Our target is the HigA-family addiction module antidote protein from Bacteroidota, and the binder is a nanobody; both chains are numbered sequentially as shown.

Target sequence: MSTYKVIGNDGRELRPAFPTHPGEVLEMELEARELKKSSFAMDLRMYPSHFSDILKGRRGISAAIALKLEKALGIDAAFWLRMQMDYDLAIERQKLVEA

Starting nanobody: EVQLVESGGGLVQAGGSLRLSCAASGFLSSRDTNYWYRQAPGKEREWVAAITSSGYTMYADSVKGRFTISRDNSKNTVYLQMNSLKPEDTAVYYCNVRELSRSKPKGNYWGQGTQVTVSS

Predicted complex (target, then binder):
């Protein structure tokens, strides 16, 4: 069976939903709000390396971090945790298919 | 001060579509987070959809795949496109804007609501 890459009107690939890691969404929000990553990490009292790992998708968003983000960005902690859950499930489901 | 006015509600048969609009008067920033909520008679208000400052969208499981939230900053308007409507979508729909400030969401603004009724 063949799979297709579907390209939307804006030139972006449209494909079956693989959830976005919440770190990618966070990076997009910082950019849209013109917030610098290092300064923001310091405001959250977080080591820059740990924050960088979150943005790059190497580290997940815990409930504690989600609450810090809610306070700092006005995006509910539940939304951050839902994004993390969706990503984690997609990763685990992909492992089952590849086995 | 921000005032929000919803429109586009009405009576529609199951399977039909409606597009709700939430027009903002006053100063609305592209950095604000916009939400849609709904409240059916006798139930608590529930979240339906959100669009963030970067344009990332999220949906309640009950509407995912059927509803689409969007924002047009040039018109200070947020939309909710509702397709494949079901009787259980019947509710008053409210838009909500959380105005950001340096310290916290400064304002939490609600519209008056627009009635959506889906008949079988």
């Amino acid at each position: 069976m063949s799979t297709y890459k579907v390209i939307g009107n804006d030139g972006r690939e449209l494909r079956p939903a693989f959830p976005t890691h919440p770190g990618e969404v966070l990076e997009m929000e910082l950019e849209a709000r013109e917030l610098k990553k290092s300064s923001f990490a310091m405001d959250l009292r977080m080591y820059p390396s740990h924050f960088s790992d979150i943005l790059k998708g190497r580290r997940g968003i815990s409930a504690a971090i989600a609450l810090k983000l809610e306070k700092a960005l006005g995006i509910d902690a539940a939304f951050w945790l839902r994004m993390q859950m969706d990503y984690d499930l997609a990763i685990e489901r992909q492992k089952l298919v590849e086995a | 001060e921000v005032q929000l006015v919803e429109s586009g509600g009405g009576l529609v048969q199951a399977g039909g579509s409606l597009r709700l609009s939430c027009a903002a008067s006053g100063f609305l920033s592209s950095r604000d987070t916009n939400y849609w909520y709904r409240q059916a008679p006798g139930k608590e208000r529930e979240w339906v959809a959100a669009i963030t400052s970067s344009g990332y969208t999220m949906y309640a499981d009950s509407v995912k795949g059927r509803f689409t939230i969007s924002r047009d900053n040039s018109k200070n308007t947020v939309y909710l496109q509702m397709n494949s409507l079901k009787p259980e979508d019947t509710a008053v729909y409210y838009c909500n804007v959380r105005e950001l400030s340096r310290s916290k969401p400064k304002g939490n603004y609600w519209g008056q609501g627009t009635q959506v009724t889906v008949s079988s």

Every structure here is a computed model, and every statement that one design binds better or worse comes from computed interface scores, not from an experiment.

### Round 1: L100A + R102Y

Two CDR3 mutations open the series, on the starting nanobody as the parent sequence. Together they give a higher predicted affinity. Leu100 packs on the target's Leu73 and Gly74; Ala100 keeps only the Leu73 contact. Arg102 has no steady partner, whereas Tyr102 packs on the target's Phe40, Asp43 and Ala72. The new aromatic surface plausibly outweighs the trimmed leucine, though the two changes aren't separated. Elsewhere, Thr33 gains a hydrogen bond to target Arg33, and Ser53 exchanges its bond to Arg33 for a backbone bond to Glu29. Both mutations enter the parent sequence.

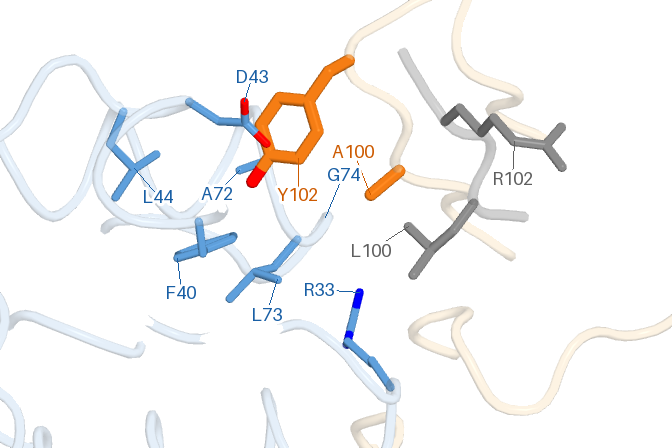
L100A and R102Y, with old side chains in gray, new ones in orange and target residues including Asp43, Ala72 and Leu73 in blue. In every panel, a dashed line is a polar contact in that particular model; a bond that most other predictions lack is treated as absent in the text.

### Round 2: Y35F + A50Y + G55D + R98T

This round touches all three CDRs. Predicted affinity is lower, and the parent sequence stays as it is. In the parent, Tyr35 in CDR1 hydrogen-bonds to the backbone of target Gly74 and Asp76 and packs on Asp76 and Phe79. Phe35 holds none of that. Arg98 in CDR3 forms a salt bridge with target Asp76; Thr98 packs only on Gly74. Tyr50 does pack on Phe79, while position 55 has no steady contact either way. Losing the positive charge opposite Asp76 is a likely cost, but the whole pose shifts, so the blame can't be divided.

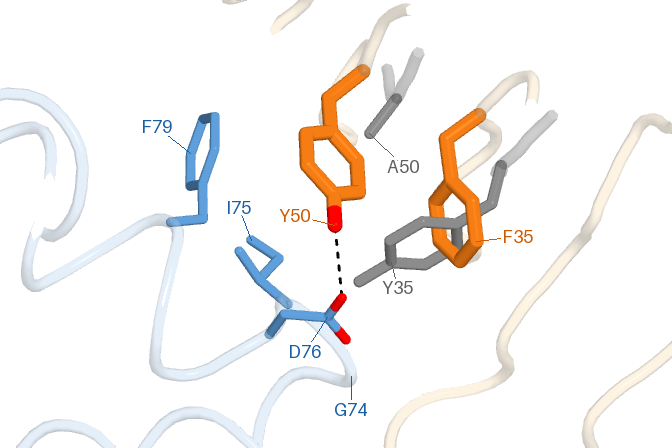
Y35F and A50Y beside target residues Gly74, Ile75, Asp76 and Phe79.

### Round 3: Y35V + S54N + T57Q + Y59Q

Now one CDR1 mutation joins three in CDR2. This time predicted affinity is far lower, so none is kept. The model doesn't settle on a reliable pose, which means there are no new contacts to read. What we can name is what was at stake: the Tyr35 contacts from the previous round, and Ser54, which packs on the target's Met28 and Glu29 and bonds to Glu29 through both its side chain and its backbone. Thr57 and Tyr59 contribute little in the parent. Valine can't replace tyrosine's hydrogen bonds, which may be part of the problem.

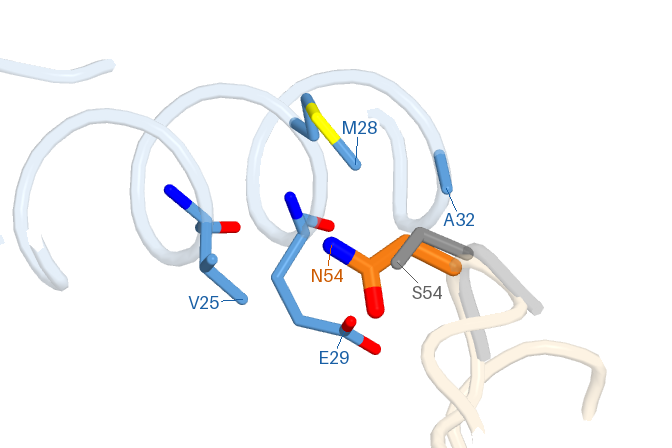
S54N laid onto the earlier design's pose, near target residues Val25, Met28, Glu29 and Ala32.

### Round 4: S30N

A single mutation in CDR1, and predicted affinity is higher. Ser30 has no steady contact with the target. Asn30 hydrogen-bonds through its side chain to the backbone of target Ala32, on the helix that also carries Glu29 and Arg33. Asparagine's longer polar side chain probably makes that bond possible where serine falls short. With nothing else changed, the credit belongs to this mutation. Asn30 joins the parent sequence.

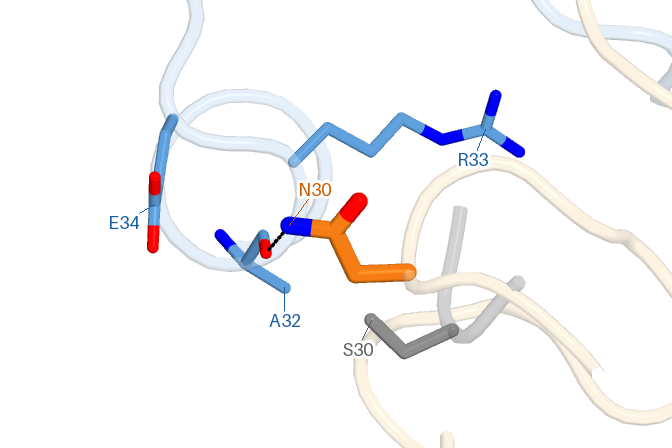
S30N beside target residues Ala32, Arg33 and Glu34.

### Round 5: N30T + S53G + R98I + S101G

Here four mutations arrive at once, one of them at the newly placed Asn30. The result is a far lower predicted affinity, and the parent sequence is unchanged. Again there is no trustworthy pose, so only the parent's contacts can be described. Asn30 bonds to the backbone of Ala32, Ser53 packs on Arg33 and makes a backbone bond to Glu29, and Arg98 pairs with Asp76. Ser101 merely grazes Lys71 and Ala72. Isoleucine has no charge to offer Asp76, a plausible contributor that this group can't isolate.

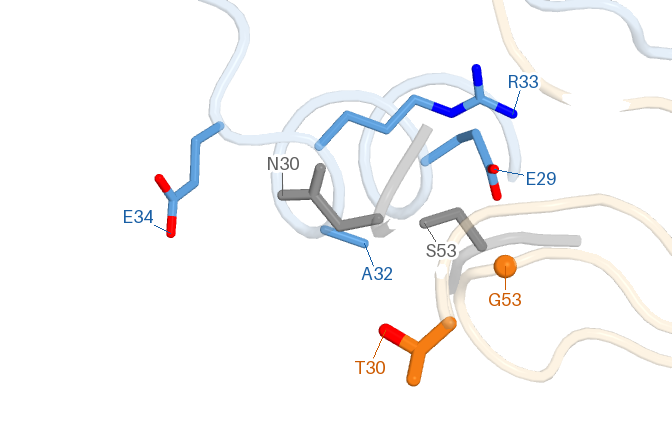
N30T and S53G near target residues Glu29, Ala32, Arg33 and Glu34.

### Round 6: S53H + Y56P

Both mutations sit in CDR2. Predicted affinity drops, and neither is carried forward. His53 keeps the backbone bond to Glu29 and packs on both Ala32 and Arg33, so that position actually gains a contact. Tyr56 is different: it packs on the target's Val25 and Met83, and Pro56 makes only glancing contact with Val25, Met28 and Glu29. Giving up the large aromatic side chain is the likelier cost. Asn30 also loses its bond to Ala32, while Tyr35 gains one to Asp76.

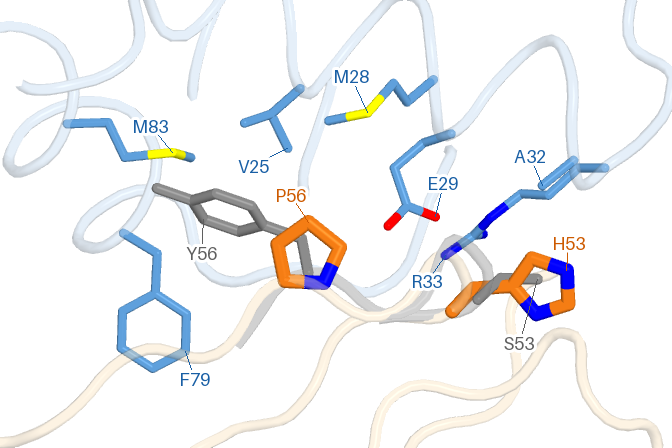
S53H and Y56P among target residues including Val25, Arg33 and Met83.

### Round 7: T52I + K106S + G107S

One CDR2 mutation is paired with two late in CDR3, and predicted affinity rises. Thr52 hydrogen-bonds to Glu29 and packs on Ile75. Ile52 gives up the bond but packs on both residues. A greasier side chain against Ile75 is a reasonable explanation, with a caution: positions 106 and 107 have no steady target contact before or after, so their share is unknown. All three mutations enter the parent sequence.

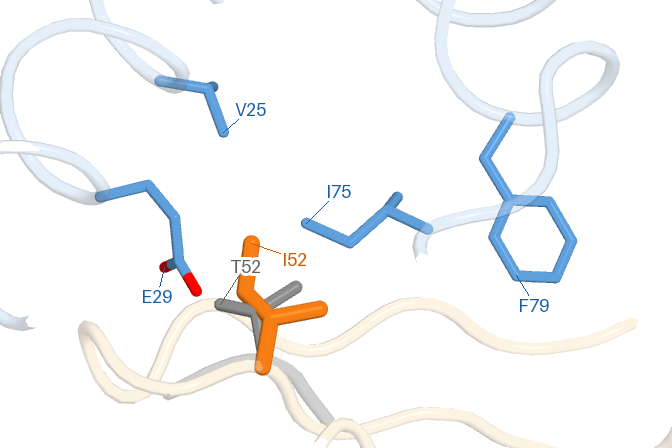
T52I next to target residues Val25, Glu29, Ile75 and Phe79.

### Round 8: S54A + S103Y

Take away a hydroxyl in CDR2, add an aromatic ring in CDR3, and predicted affinity is about the same. The parent sequence stands. Ala54 loses the side-chain bond to Glu29 and the packing there, but keeps its packing on Met28 and its backbone bond to Glu29. Tyr103 only brushes Asp43. Alanine is as small as serine, which may be why the site accepts it, although a small gain from Tyr103 could be masking a small loss.

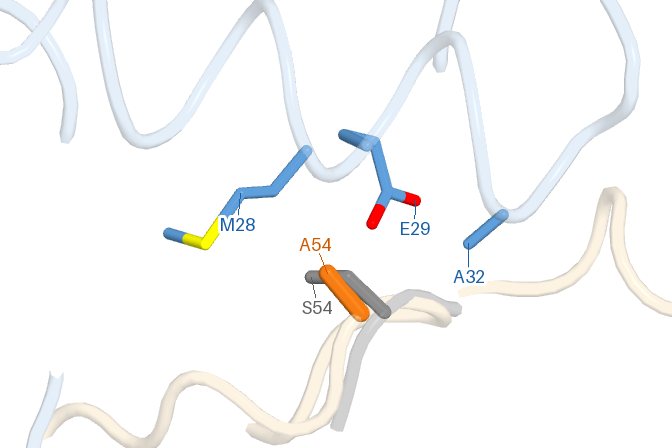
S54A beside target residues Met28, Glu29 and Ala32.

### Round 9: S53L + A100I + S101Y

Three larger side chains go in together, and the outcome is a lower predicted affinity. None is retained. Leu53 packs on Ala32 and Arg33 but loses the serine's side-chain bond to Glu29. Ile100 packs on Gly74 as well as Leu73. Tyr101 has no steady contact. Meanwhile Asn30 loses its contacts with Ala32 and Arg33, and Tyr102 loses Ala72. The added bulk may be disturbing neighbors that already sit well, but the model doesn't say which mutation does it.

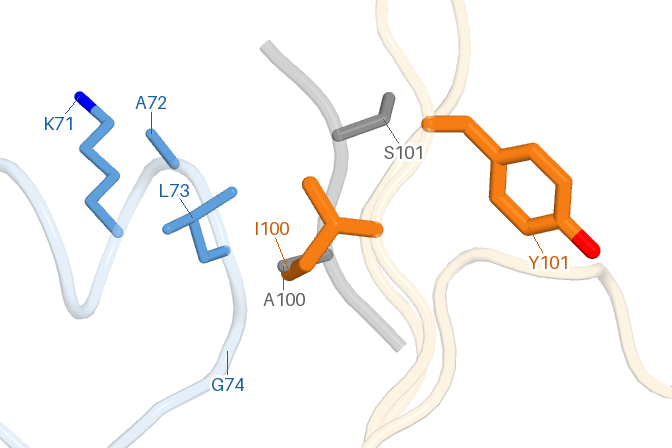
A100I and S101Y near target residues Lys71, Ala72, Leu73 and Gly74.

### Round 10: S54I

This is position 54 alone, and predicted affinity is far lower. The parent sequence keeps its serine. Ile54 still packs on Met28 and Glu29 and still makes the backbone bond to Glu29; only the side-chain bond goes. Ala54 also lacks that bond, so its loss seems too little to explain the drop. Isoleucine's extra size is the better suspect, and Asn30 does lose its contacts with Ala32 and Arg33.

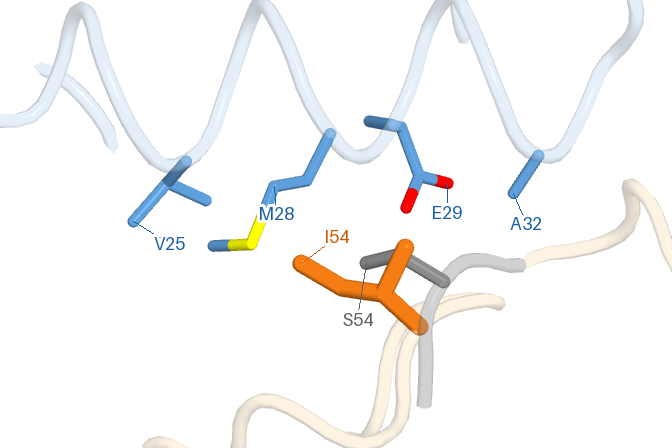
S54I against target residues Val25, Met28, Glu29 and Ala32.

### Round 11: Y35W + S53N + Y56H + S101I

Four positions change, and predicted affinity is again far lower. Nothing is carried forward. Trp35 packs on Val25 and Phe79 but makes none of tyrosine's hydrogen bonds to Gly74 and Asp76. Asn53 and His56 both end up without steady contacts, and so does Ile101. The pose shifts, and the CDR1 bonds from Asn30, Arg31 and Thr33 disappear too. Tryptophan may simply be too large for the spot tyrosine fills, though four changes together leave that open.

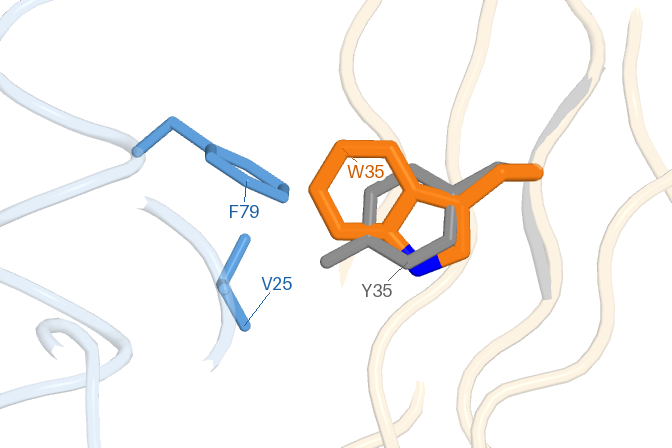
Y35W near target residues Val25 and Phe79, with the old binder laid onto the new pose.

### Round 12: Y35L

Position 35 now changes by itself, and predicted affinity barely moves: it is about the same. The parent sequence retains Tyr35. Leu35 loses the hydrogen bonds to Gly74 and Asp76 but still packs on Phe79. Thr33 gives up its contacts with Arg33 and Ile75, while Asp61 gains a salt bridge with Arg82. A nonpolar side chain against Phe79 seems to recover much of what the lost bonds cost.

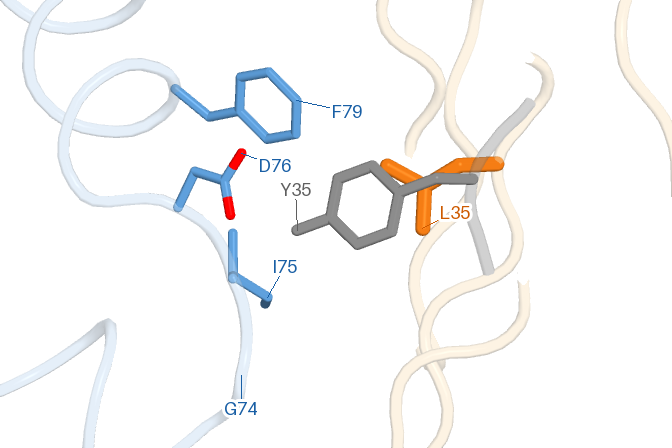
Y35L beside target residues Gly74, Ile75, Asp76 and Phe79.

### Round 13: R31L + T33S + S54L + Y102N

This set spans all three CDRs. Predicted affinity is far lower, and the parent sequence holds. With no dependable pose, we can only list what the parent has: Arg31's backbone bond to target Arg33, Thr33's bonds to Arg33 and the Leu73 backbone, Ser54's contacts with Met28 and Glu29, and Tyr102's packing on Asp43, Leu44 and Ala72. Asparagine lacks the aromatic surface for that last role, one plausible loss among several.

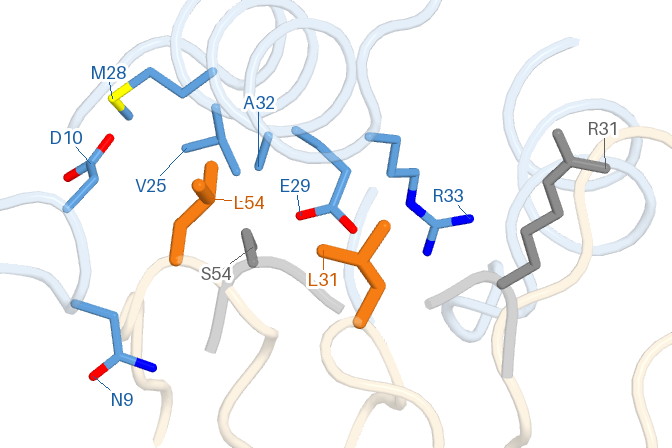
R31L and S54L near target residues including Met28, Glu29 and Arg33.

### Round 14: D32N + Y102W + S103Y + N108A

One CDR1 mutation comes with three in CDR3, and predicted affinity is higher. Trp102 keeps tyrosine's contacts with Asp43, Leu44 and Ala72, adds Lys68 and Lys71, and hydrogen-bonds to the backbone of Asp43. Tyr103 bonds to Asp43 and packs on it. Asn32 just touches Arg33, and Ala108 touches nothing steadily. The broader aromatic surface in CDR3 is the likely source of the gain, but the group isn't split. All four mutations enter the parent sequence.

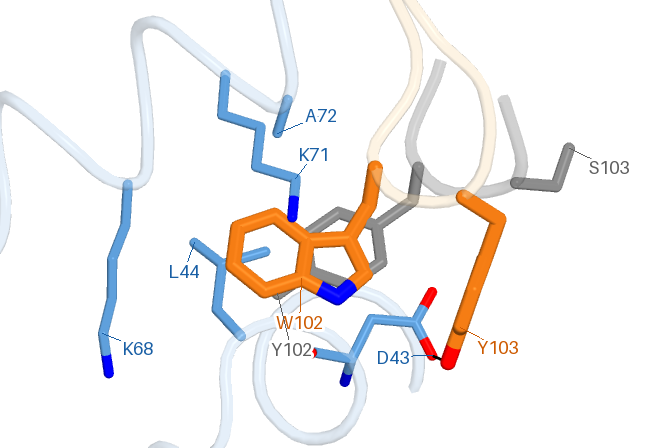
Y102W and S103Y over target residues Asp43, Leu44, Lys68, Lys71 and Ala72.

### Round 15: S101Y

A lone serine-to-tyrosine change in CDR3 leaves predicted affinity about the same, and it isn't adopted. Tyr101 only skims Lys71 and Ala72, exactly as Ser101 does. Around it, Tyr103 loses its contacts with Asp43, while Asn30 gains a bond to the backbone of Arg33. Those shifts may roughly cancel. Extra aromatic surface is of little use where it finds nothing to cover.

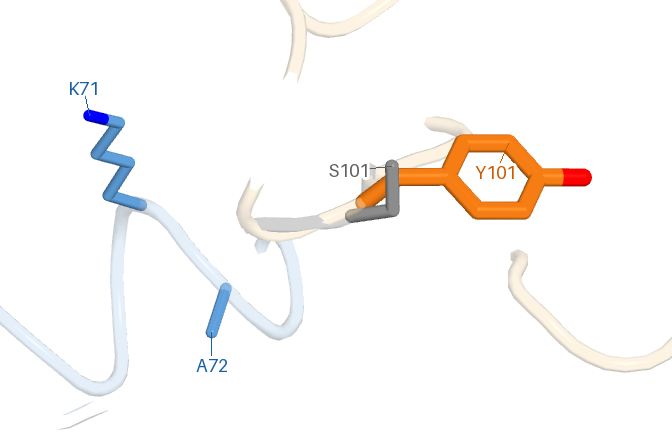
S101Y near target residues Lys71 and Ala72.

### Round 16: A50G + Y103D

With one mutation in CDR2 and one in CDR3, predicted affinity is lower. The parent sequence is untouched. Gly50 grazes Phe79 just as Ala50 does. Asp103, however, loses both the bond to Asp43 and the packing on it. Two negative charges facing each other is an unfavorable arrangement, and that probably hurts. Tyr35 also loses its bond to Gly74, despite new packing on Phe79 from Ile52 and Tyr56.

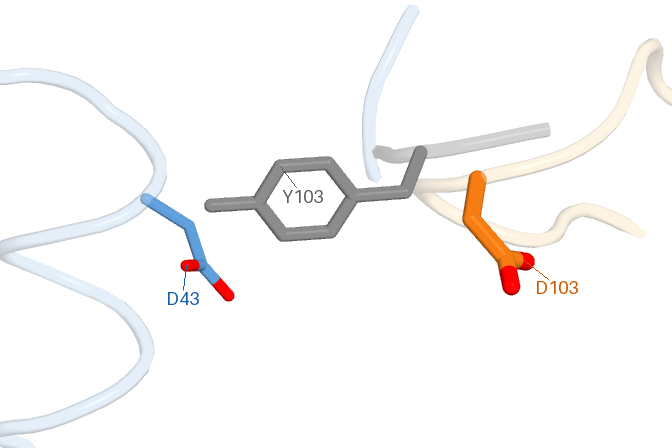
Y103D facing target residue Asp43.

### Round 17: A100M

A single mutation at the small CDR3 position lowers predicted affinity, so Ala100 stays. Met100 leaves Leu73 and packs on Leu35 instead. Next door, Trp102 loses its bond to the Asp43 backbone and its packing on Lys68 and Lys71, picking up Phe40. The longer side chain probably disturbs the tryptophan, costing more than its own new contact returns.

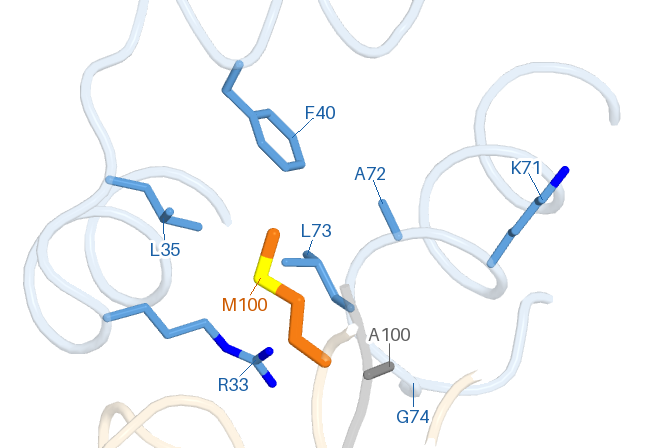
A100M among target residues including Leu35, Phe40, Lys71 and Leu73.

### Round 18: N32R + Y56N + S101E

Three mutations, two in CDR1 and CDR2 and one in CDR3, bring predicted affinity down. None is kept. Asn56 holds on to Val25 but loses Met83. Arg32 and Glu101 make the same faint contacts as the residues they replace, and Arg31 loses its backbone bond to Arg33. Asparagine's smaller, polar side chain is a poor substitute for tyrosine beside Met83, which may account for part of the drop.

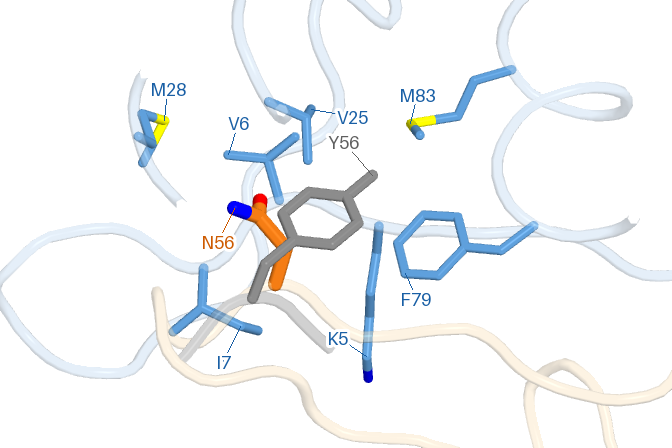
Y56N near target residues including Val25, Phe79 and Met83.

### Where the parent sequence ends up

The best design overall is the parent sequence as it stands after D32N + Y102W + S103Y + N108A. Its predicted affinity is far higher than that of the starting nanobody.

Final nanobody: EVQLVESGGGLVQAGGSLRLSCAASGFLSNRNTNYWYRQAPGKEREWVAAIISSGYTMYADSVKGRFTISRDNSKNTVYLQMNSLKPEDTAVYYCNVREASWYKPSSAYWGQGTQVTVSS

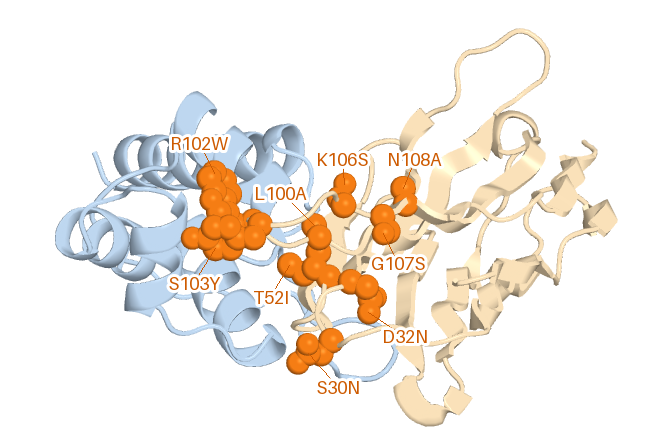
The whole final complex, target in pale blue and binder in pale orange, with the side chains that differ from the start as orange spheres.

### What this target wants from a binder

The predictions favor a broad aromatic side chain at 102, lying over Asp43, Leu44, Lys68, Lys71 and Ala72. Tyrosine beats the original arginine there and tryptophan follows it upward, each time in company. Tyr103 beside Asp43 belongs to the final set, but an acid there looks unwise. Position 100 should stay small: methionine alone lowers predicted affinity.

Along the helix with Met28, Glu29 and Arg33, position 54 also wants a small side chain. Isoleucine is strongly disfavored, while alanine roughly holds level in a pair. Asn30 is the clearest polar gain, since it is tested alone. Ser53 is best left as it is; every group that changes it does worse, though none isolates it.

Around Ile75, Phe79 and Met83, the models favor nonpolar Ile52 and aromatic Tyr56, with the caveat that both were only changed in groups. Tyr35 is good but not indispensable, because leucine does about as well. Arg98 supplies the positive charge for Asp76, and both groups that remove it fall. Position 101 matters less, at least for tyrosine.

The broad advice is to match charge at Asp76, cover the Asp43 to Ala72 surface with aromatic rings, and avoid bulk at 54 and 100.